# Fitting a nanobody to a GNAT acetyltransferase

A surface that mixes oily and charged side chains sets a binder two tasks: to cover the nonpolar groups, and to supply partners for any polar groups it takes away from water. The site considered here, on a bacterial GNAT family acetyltransferase, is such a surface, with aromatic and aliphatic residues lying among several acids. The binder is a nanobody with three variable loops, CDR1 to CDR3.

Target sequence: MDIRFAQNQDITDILNLLEQVNLIHHQARPDILKEGTKYTYDEVATIIENPQRPILVAVEDNRVLGYMFGVFQETEEDNILVAEKSLYIDDICIDQDARGKHVGQKLYQATKELAADTGCRRITLNVWAFNESAKSFYEKMGMQTFKTTLEDIL

Starting nanobody: QVQLVESGGGSAQPGGSLRLSCAVSGSIPSGNIMGWFRQAPGKQRELVARIGKSARLTNYADSVKGRFTISRDNGWNTVYLQSNSLKPEDSAVYYCNVFGSGPGGTKWGDYWGQGTQVTVSS

Co-folded model of the target and the binder:
Amino acid sequence: MDIRFAQNQDITDILNLLEQVNLIHHQARPDILKEGTKYTYDEVATIIENPQRPILVAVEDNRVLGYMFGVFQETEEDNILVAEKSLYIDDICIDQDARGKHVGQKLYQATKELAADTGCRRITLNVWAFNESAKSFYEKMGMQTFKTTLEDIL
Amino acid sequence: QVQLVESGGGSAQPGGSLRLSCAVSGSIPSGNIMGWFRQAPGKQRELVARIGKSARLTNYADSVKGRFTISRDNGWNTVYLQSNSLKPEDSAVYYCNVFGSGPGGTKWGDYWGQGTQVTVSS
Repeated sequence: MDIRFAQNQDITDILNLLEQVNLIHHQARPDILKEGTKYTYDEVATIIENPQRPILVAVEDNRVLGYMFGVFQETEEDNILVAEKSLYIDDICIDQDARGKHVGQKLYQATKELAADTGCRRITLNVWAFNESAKSFYEKMGMQTFKTTLEDIL
Repeated sequence: QVQLVESGGGSAQPGGSLRLSCAVSGSIPSGNIMGWFRQAPGKQRELVARIGKSARLTNYADSVKGRFTISRDNGWNTVYLQSNSLKPEDSAVYYCNVFGSGPGGTKWGDYWGQGTQVTVSS
């Protein structure tokens, strides 16, 4: 299994995985998330060329087993905020048929190396409250709760 | 502030080799990702190869795998593309790219060279 930056040849496999993860999210919160994919083919192709939006893929036997969509971010200093650079994990997905291959762990480790190579202060992400297995995975990787978003449905 | 100077382009016969170099000077970011892109007339620019500072993360377009090798010298902030077994389809303007810390170390910078022409005879 090889971890590398995504290329245009990977887009179809990436879209299939985007659909898998979004279906889970749609089934849990149909009030917020429609069926479909977060990005279209053309949007992924644009992101691949953007160095501020790295995509990592785990590849085996010419098949994408998982991906990580990242966003290099910066916080500007103001009266109370300390300036910093960070890597935001916008989306990470492992093919459901790739269990037992440590794909998630390897993708996360490669994401840490990318963040270190570029001088990021931290890695961040958001986890849907309903997704306890994802939250457990990130805690095992060493992530801690940074902040919580709450809702009051009216 | 950041300057990228490509060299090593030119003409080659099919099956030949060229070594592209890109020297990065000026206010060089301490953390960066370096790469090579190319653009043929009438086509969109495409990634050829990319390399992280630790050299563990590399990437090659399928069209160049096994023929091209990206490498970098972190001491001289230079990235190389060894381009072997050249084909007419490799003819393009090749651009060096550096992504990393911008001025002051708290912002990102995305820097591009002016390009160097590679022409492989048909």

Residues are numbered sequentially along each chain, not by an antibody convention. All structures, and the effects of all swaps, are inferred from computer predictions rather than measured. Each variant is built on and compared with the template, the best design up to that point.

## CDR3 and the target's strands

The first variant is R56K/G105E/D110P. In the starting nanobody, R56 of CDR2 forms a salt bridge with the target's E113. In CDR3, the backbone of G105 hydrogen-bonds to the target's K85, and D110 rests against its P51. With these swaps in place, predicted binding is weaker than for the template. The complex has no reliable pose, so new contacts cannot be read. Losing a glycine and adding a proline could both distort CDR3, but three simultaneous swaps leave the cause open.

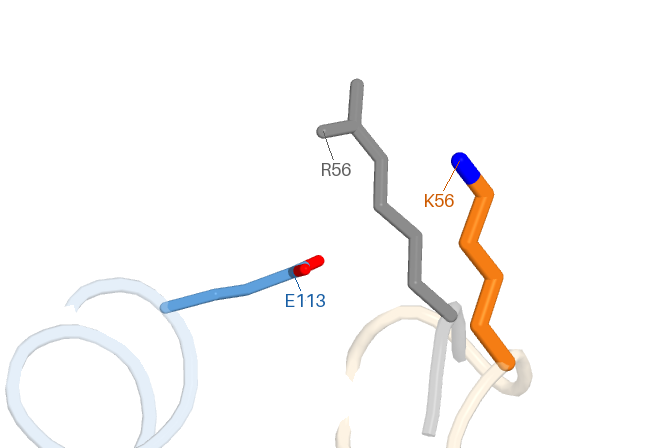
R56K beside the target's E113, with the old side chain gray, the new one orange and the target blue. Here and below, any dashes link polar atoms that lie close in one sampled model; the text goes by what most predictions agree on, which may be fewer bonds.

Next comes N32Y/W108Y. N32 of CDR1 shares a backbone hydrogen bond with the target's D117. W108 of CDR3 lies against the target's F72, Q73, K85, T118 and C120, and hydrogen-bonds to Q73 and E74. The binder bearing both tyrosines is predicted to stick worse than the template, and its placement is uncertain. Tyrosine may be a poor stand-in for tryptophan's double ring, although N32Y could also be responsible.

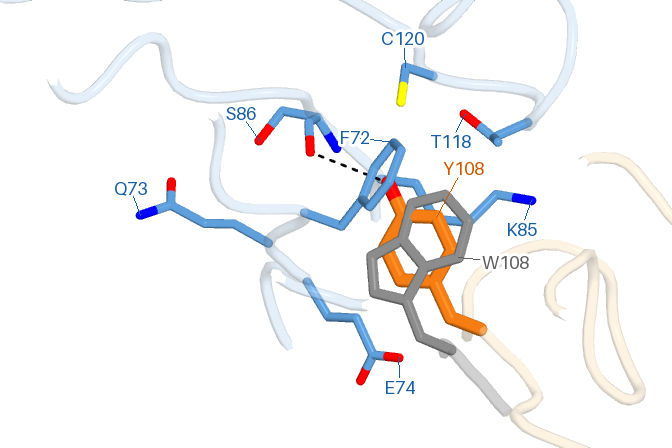
W108Y among target residues including F72, Q73, T118 and C120.

W108L changes that same tryptophan alone. The predicted verdict is reduced binding, again without a dependable pose. Leucine is hydrophobic but smaller, and lacks the ring NH that can donate a bond to the backbone of the target's Q73. Being oily is apparently not enough here.

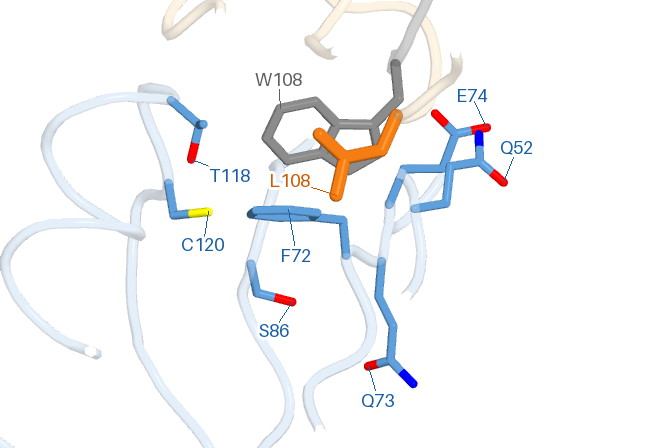
W108L, laid onto the template's pose, near the target's F72, Q73, T118 and C120.

## CDR2 and the nonpolar patch

G52S adds a small side chain in CDR2, where the glycine only grazes the target's D117. With G52S in place, modelled binding is far stronger, and this variant becomes the template. The serine itself just brushes the target's F5 and D117, while the binder's L57 gains contact with the target's I3. These modest contacts hardly explain so large a gain. Serine allows fewer backbone shapes than glycine, so it may help hold CDR2 in a useful one.

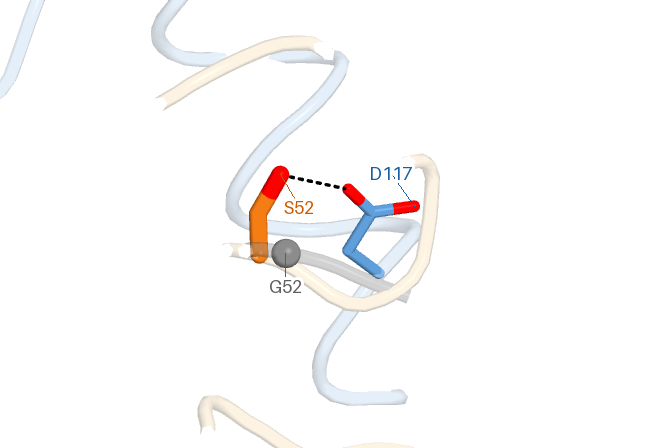
G52S beside the target's D117.

F99G removes a CDR3 ring that lies against the target's P51, Q52 and F72. This binder is expected to stick far worse than the template, and no convincing pose emerges. Proline and phenylalanine are good partners for an aromatic ring, and glycine probably leaves them uncovered.

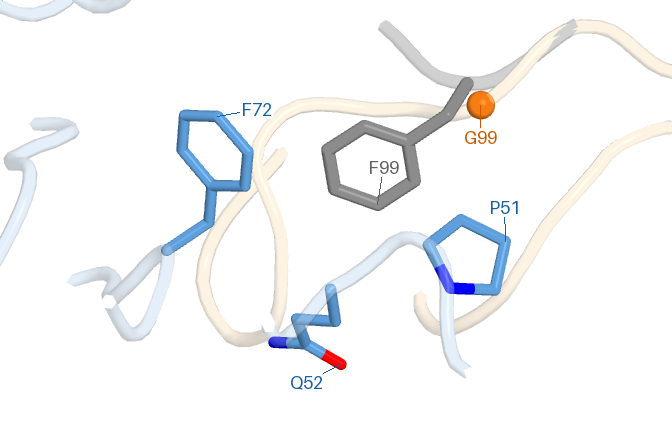
F99G, laid onto the template's pose, with the target's P51, Q52 and F72.

N59I alters a CDR2 asparagine that touches the target's F5 and Q7 and hydrogen-bonds to the backbone of its A6. The computed verdict is sharply reduced binding. Isoleucine touches all three residues but cannot make that bond, and the binder's Y60 also loses its backbone bond to the target's Q7. The likely lesson is that an exposed stretch of target backbone needs a polar partner, even beside a phenylalanine.

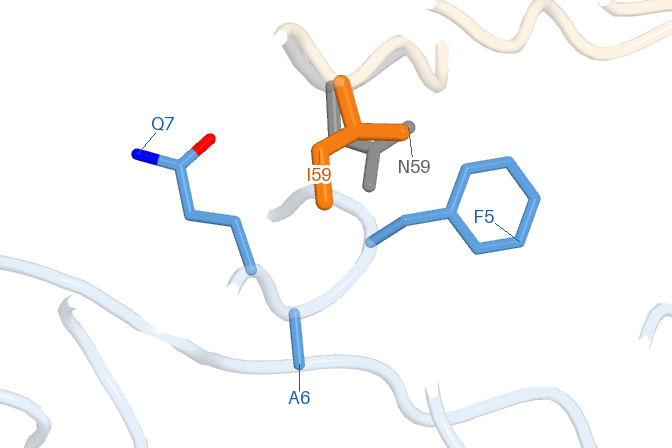
N59I against the target's F5, A6 and Q7.

F99V returns to the ring that covers the target's P51, Q52 and F72. With valine in place, predicted binding is far weaker than for the template, and the pose is unresolved. Together with the glycine result, this suggests that the position needs phenylalanine's reach or flat face.

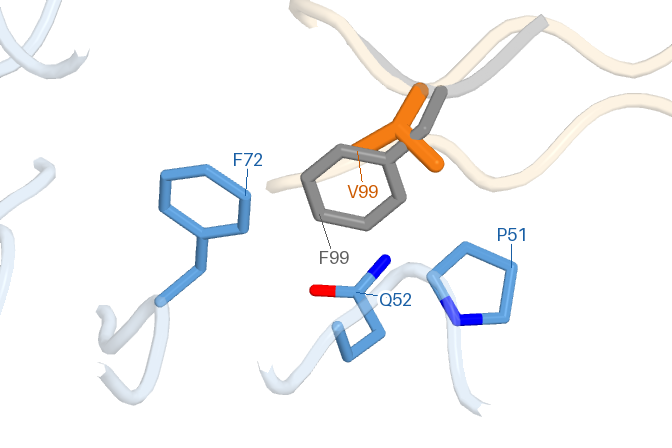
F99V near the target's P51, Q52 and F72.

K53Y/T106H/W108Q spans two loops. K53 leans on the target's D117, T106 on its A83, and W108 on the patch around its F72 and T118. The resulting binder is predicted to stick far worse, with no trustworthy placement. Losing the tryptophan is a plausible cause, given W108L, but the other swaps are not cleared.

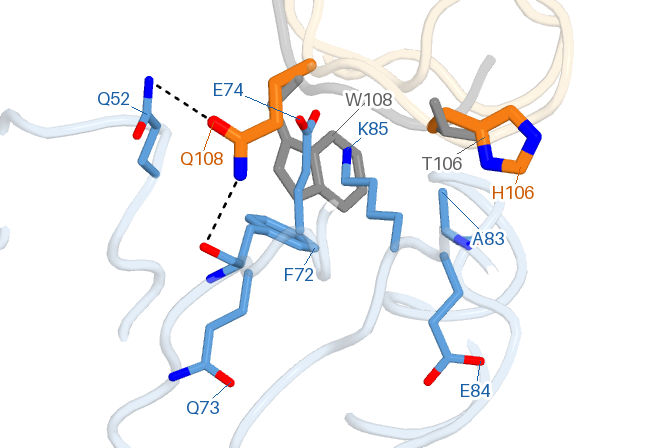
W108Q and T106H with target residues including F72, E74, A83 and K85.

I33M changes a CDR1 residue nestled against the target's F5, F72, L114 and T118. The modelled verdict is essentially unchanged binding, so the template keeps isoleucine. Methionine retains all those contacts and also reaches the target's P51. The patch seems to accept either nonpolar shape, and an extra contact need not bring a benefit.

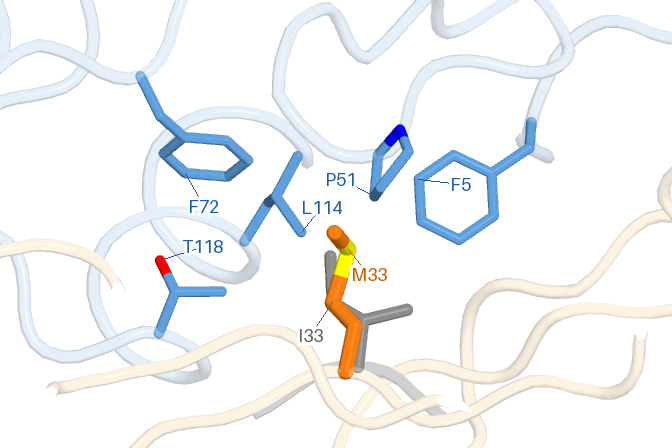
I33M among the target's F5, P51, F72, L114 and T118.

## The acidic rims

K107R exchanges one positive residue for another in CDR3, where lysine lies along the target's E74 and forms a salt bridge with its E76. With arginine in place, predicted binding is about the same, and the swap is not kept. Both contacts persist, suggesting that either cation serves these acids.

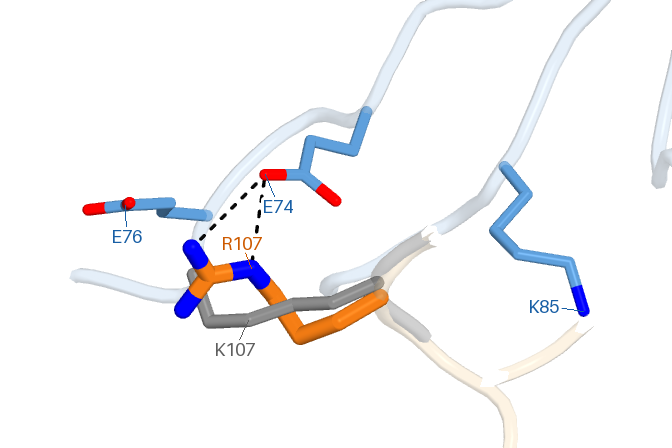
K107R near the target's E74, E76 and K85.

T106S trims a methyl group from the CDR3 residue touching the target's A83. This binder is expected to stick about as well as the template, which stays as it is. Serine only skims the target's E74, A83, E84 and K85, so the threonine's packing probably contributes little.

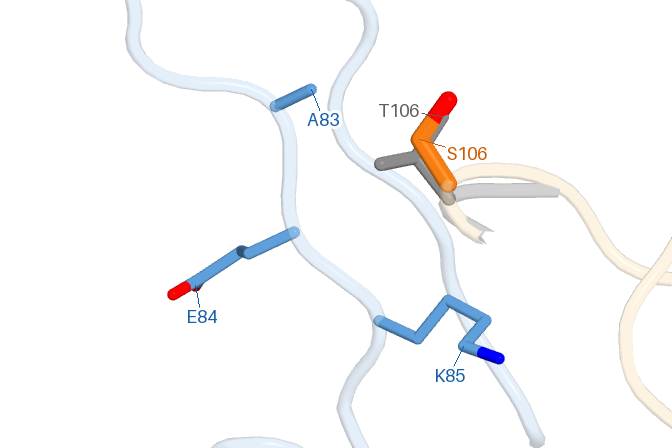
T106S beside the target's A83, E84 and K85.

S54N lengthens a CDR2 residue that hydrogen-bonds to the target's D117 through both backbone and side chain. The predicted verdict is improved binding, and the swap joins G52S in the template. Asparagine keeps the backbone bond, lies against D117 and reaches the target's E113 with a new hydrogen bond. The binder's K53 gains a backbone bond to D117 as N32 loses its own, and S52 settles onto the target's F5. The longer amide seems to let CDR2 engage both acids, which sit one helical turn apart.

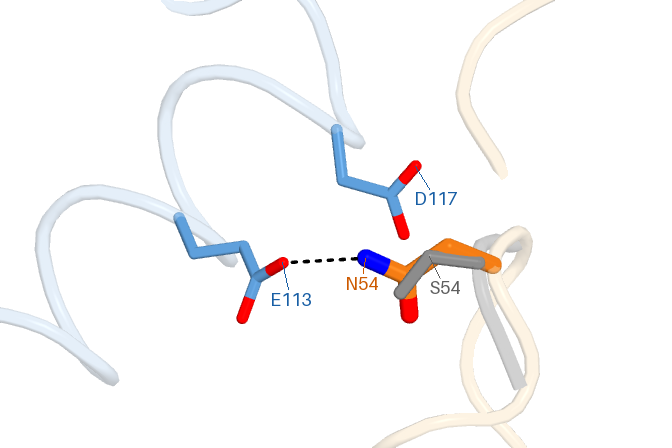
S54N with the target's E113 and D117.

N54S/R56K undoes that swap and replaces the arginine paired with the target's E113. With both in place, computed binding is weaker than for the template. Lysine preserves the salt bridge, but the neighbouring contacts revert to their earlier arrangement. Losing the asparagine could account for the decline, leaving lysine's own effect uncertain.

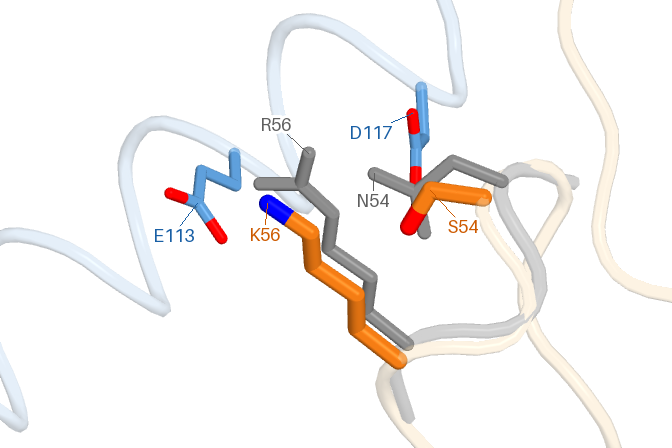
N54S and R56K facing the target's E113 and D117.

In S52G/T106G/K107R, the outgoing residues touch the target's F5, its A83, and its E74 and E76, respectively. This binder is predicted to stick far worse than the template and has no credible pose. Reversal of G52S is the leading suspect, since that swap mattered greatly and K107R alone was neutral, but T106G is not tested separately.

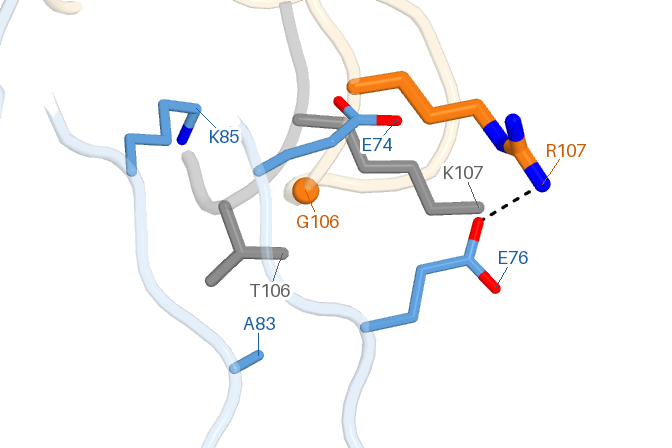
K107R and T106G near the target's E74, E76, A83 and K85.

W108E puts an acid in place of the ring lying between the target's F72, K85 and T118. The modelled verdict is greatly reduced binding, with no settled pose. Although K85 offers a positive charge, glutamate would cover little of the nonpolar surface and could be repelled by the target's E74.

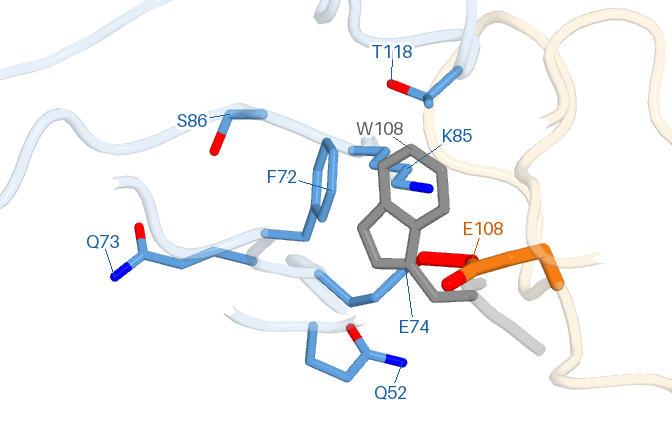
W108E among target residues including F72, E74, K85 and T118.

## Loop contacts with the helix and strands

N32H/T106G changes two lightly engaged residues: N32 now only grazes the target's D117, and T106 rests on its A83. With these swaps in place, predicted binding is stronger, and both enter the template. Histidine makes no lasting target contact, while the backbone of G106 hydrogen-bonds to the target's K85. The binder's R50 also gains contact with the target's P51, and W108 with its E74. Glycine may let CDR3 sit closer, though the credit belongs to the pair.

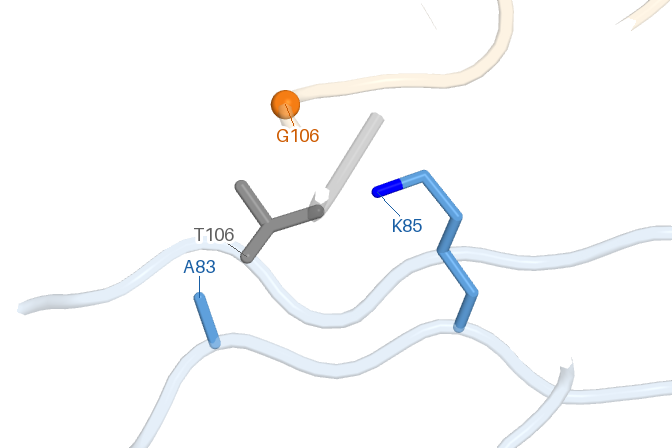
T106G beside the target's A83 and K85.

R56N replaces the arginine that lies against the target's E113 and forms a salt bridge with it. This binder is expected to stick far worse than the template. Asparagine still hydrogen-bonds to E113, but the charge pairing is gone. The binder's K53 and N54 lose their backbone bonds to the target's D117, and its D62 loses a bond to the target's Q9. A new bond from the N54 side chain to D117 and contact between the binder's I33 and the target's L114 do not compensate. A long, positive side chain probably helps seat all of CDR2.

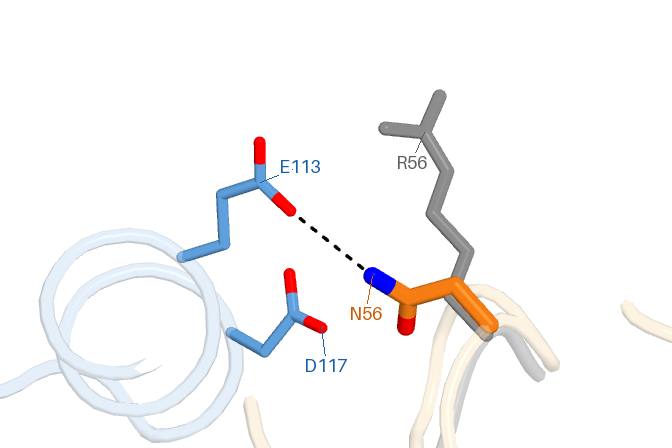
R56N near the target's E113 and D117.

K107R/G109E/D110E reworks CDR3 around the tryptophan. K107 lies against the target's E74 and E76, with a salt bridge to the latter. G109 has no persistent target contact, and D110 just skims the target's P51. The predicted verdict is improved binding, and all three swaps are kept. Arginine now forms salt bridges with both acids, E110 rests on P51, and the binder's I33 gains contact with the target's L114. E109 makes no consistent contact. Because K107R alone was neutral on an earlier template, the gain may depend on its new neighbours, but no swap is isolated.

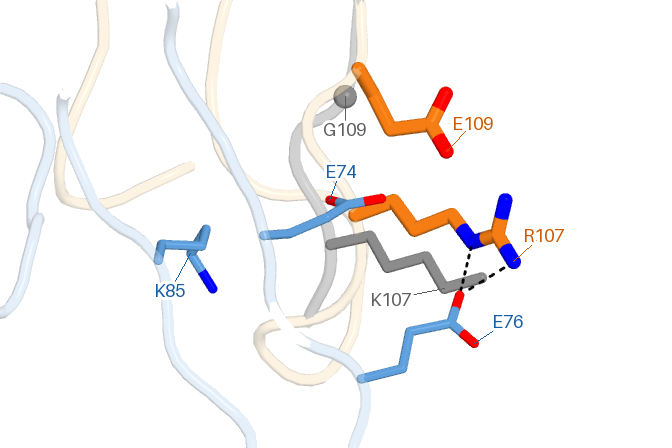
K107R and G109E with the target's E74, E76 and K85.

## What the target asks of a binder

The best design overall carries N32H/G52S/S54N/T106G/K107R/G109E/D110E. Its modelled interface is confident, and it is predicted to bind far better than the starting nanobody.

Final nanobody: QVQLVESGGGSAQPGGSLRLSCAVSGSIPSGHIMGWFRQAPGKQRELVARISKNARLTNYADSVKGRFTISRDNGWNTVYLQSNSLKPEDSAVYYCNVFGSGPGGGRWEEYWGQGTQVTVSS

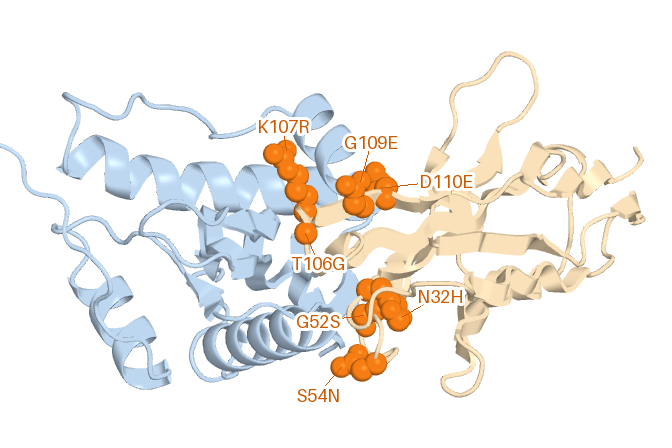
The final complex, with the target pale blue, the binder pale orange and the side chains that differ from the start shown as orange spheres.

The predictions favor large aromatic residues at two binder positions: W108, against the target's F72, K85, T118 and C120, and F99, over its P51, Q52 and F72. Position 33 accepts isoleucine or methionine against the same nonpolar region.

In CDR2, they favor serine over glycine at 52, asparagine at 54 beside the target's D117, arginine at 56 for its E113, and asparagine at 59 for the backbone of its A6. In CDR3, either lysine or arginine at 107 suits the target's E74 and E76. The swaps at 32, 106, 109 and 110 are supported only in combination.

The changes to avoid, according to these predictions, are shrinking either aromatic residue, putting an acid at 108, removing the positive charge at 56, and trading the hydrogen bond at 59 for nonpolar contact.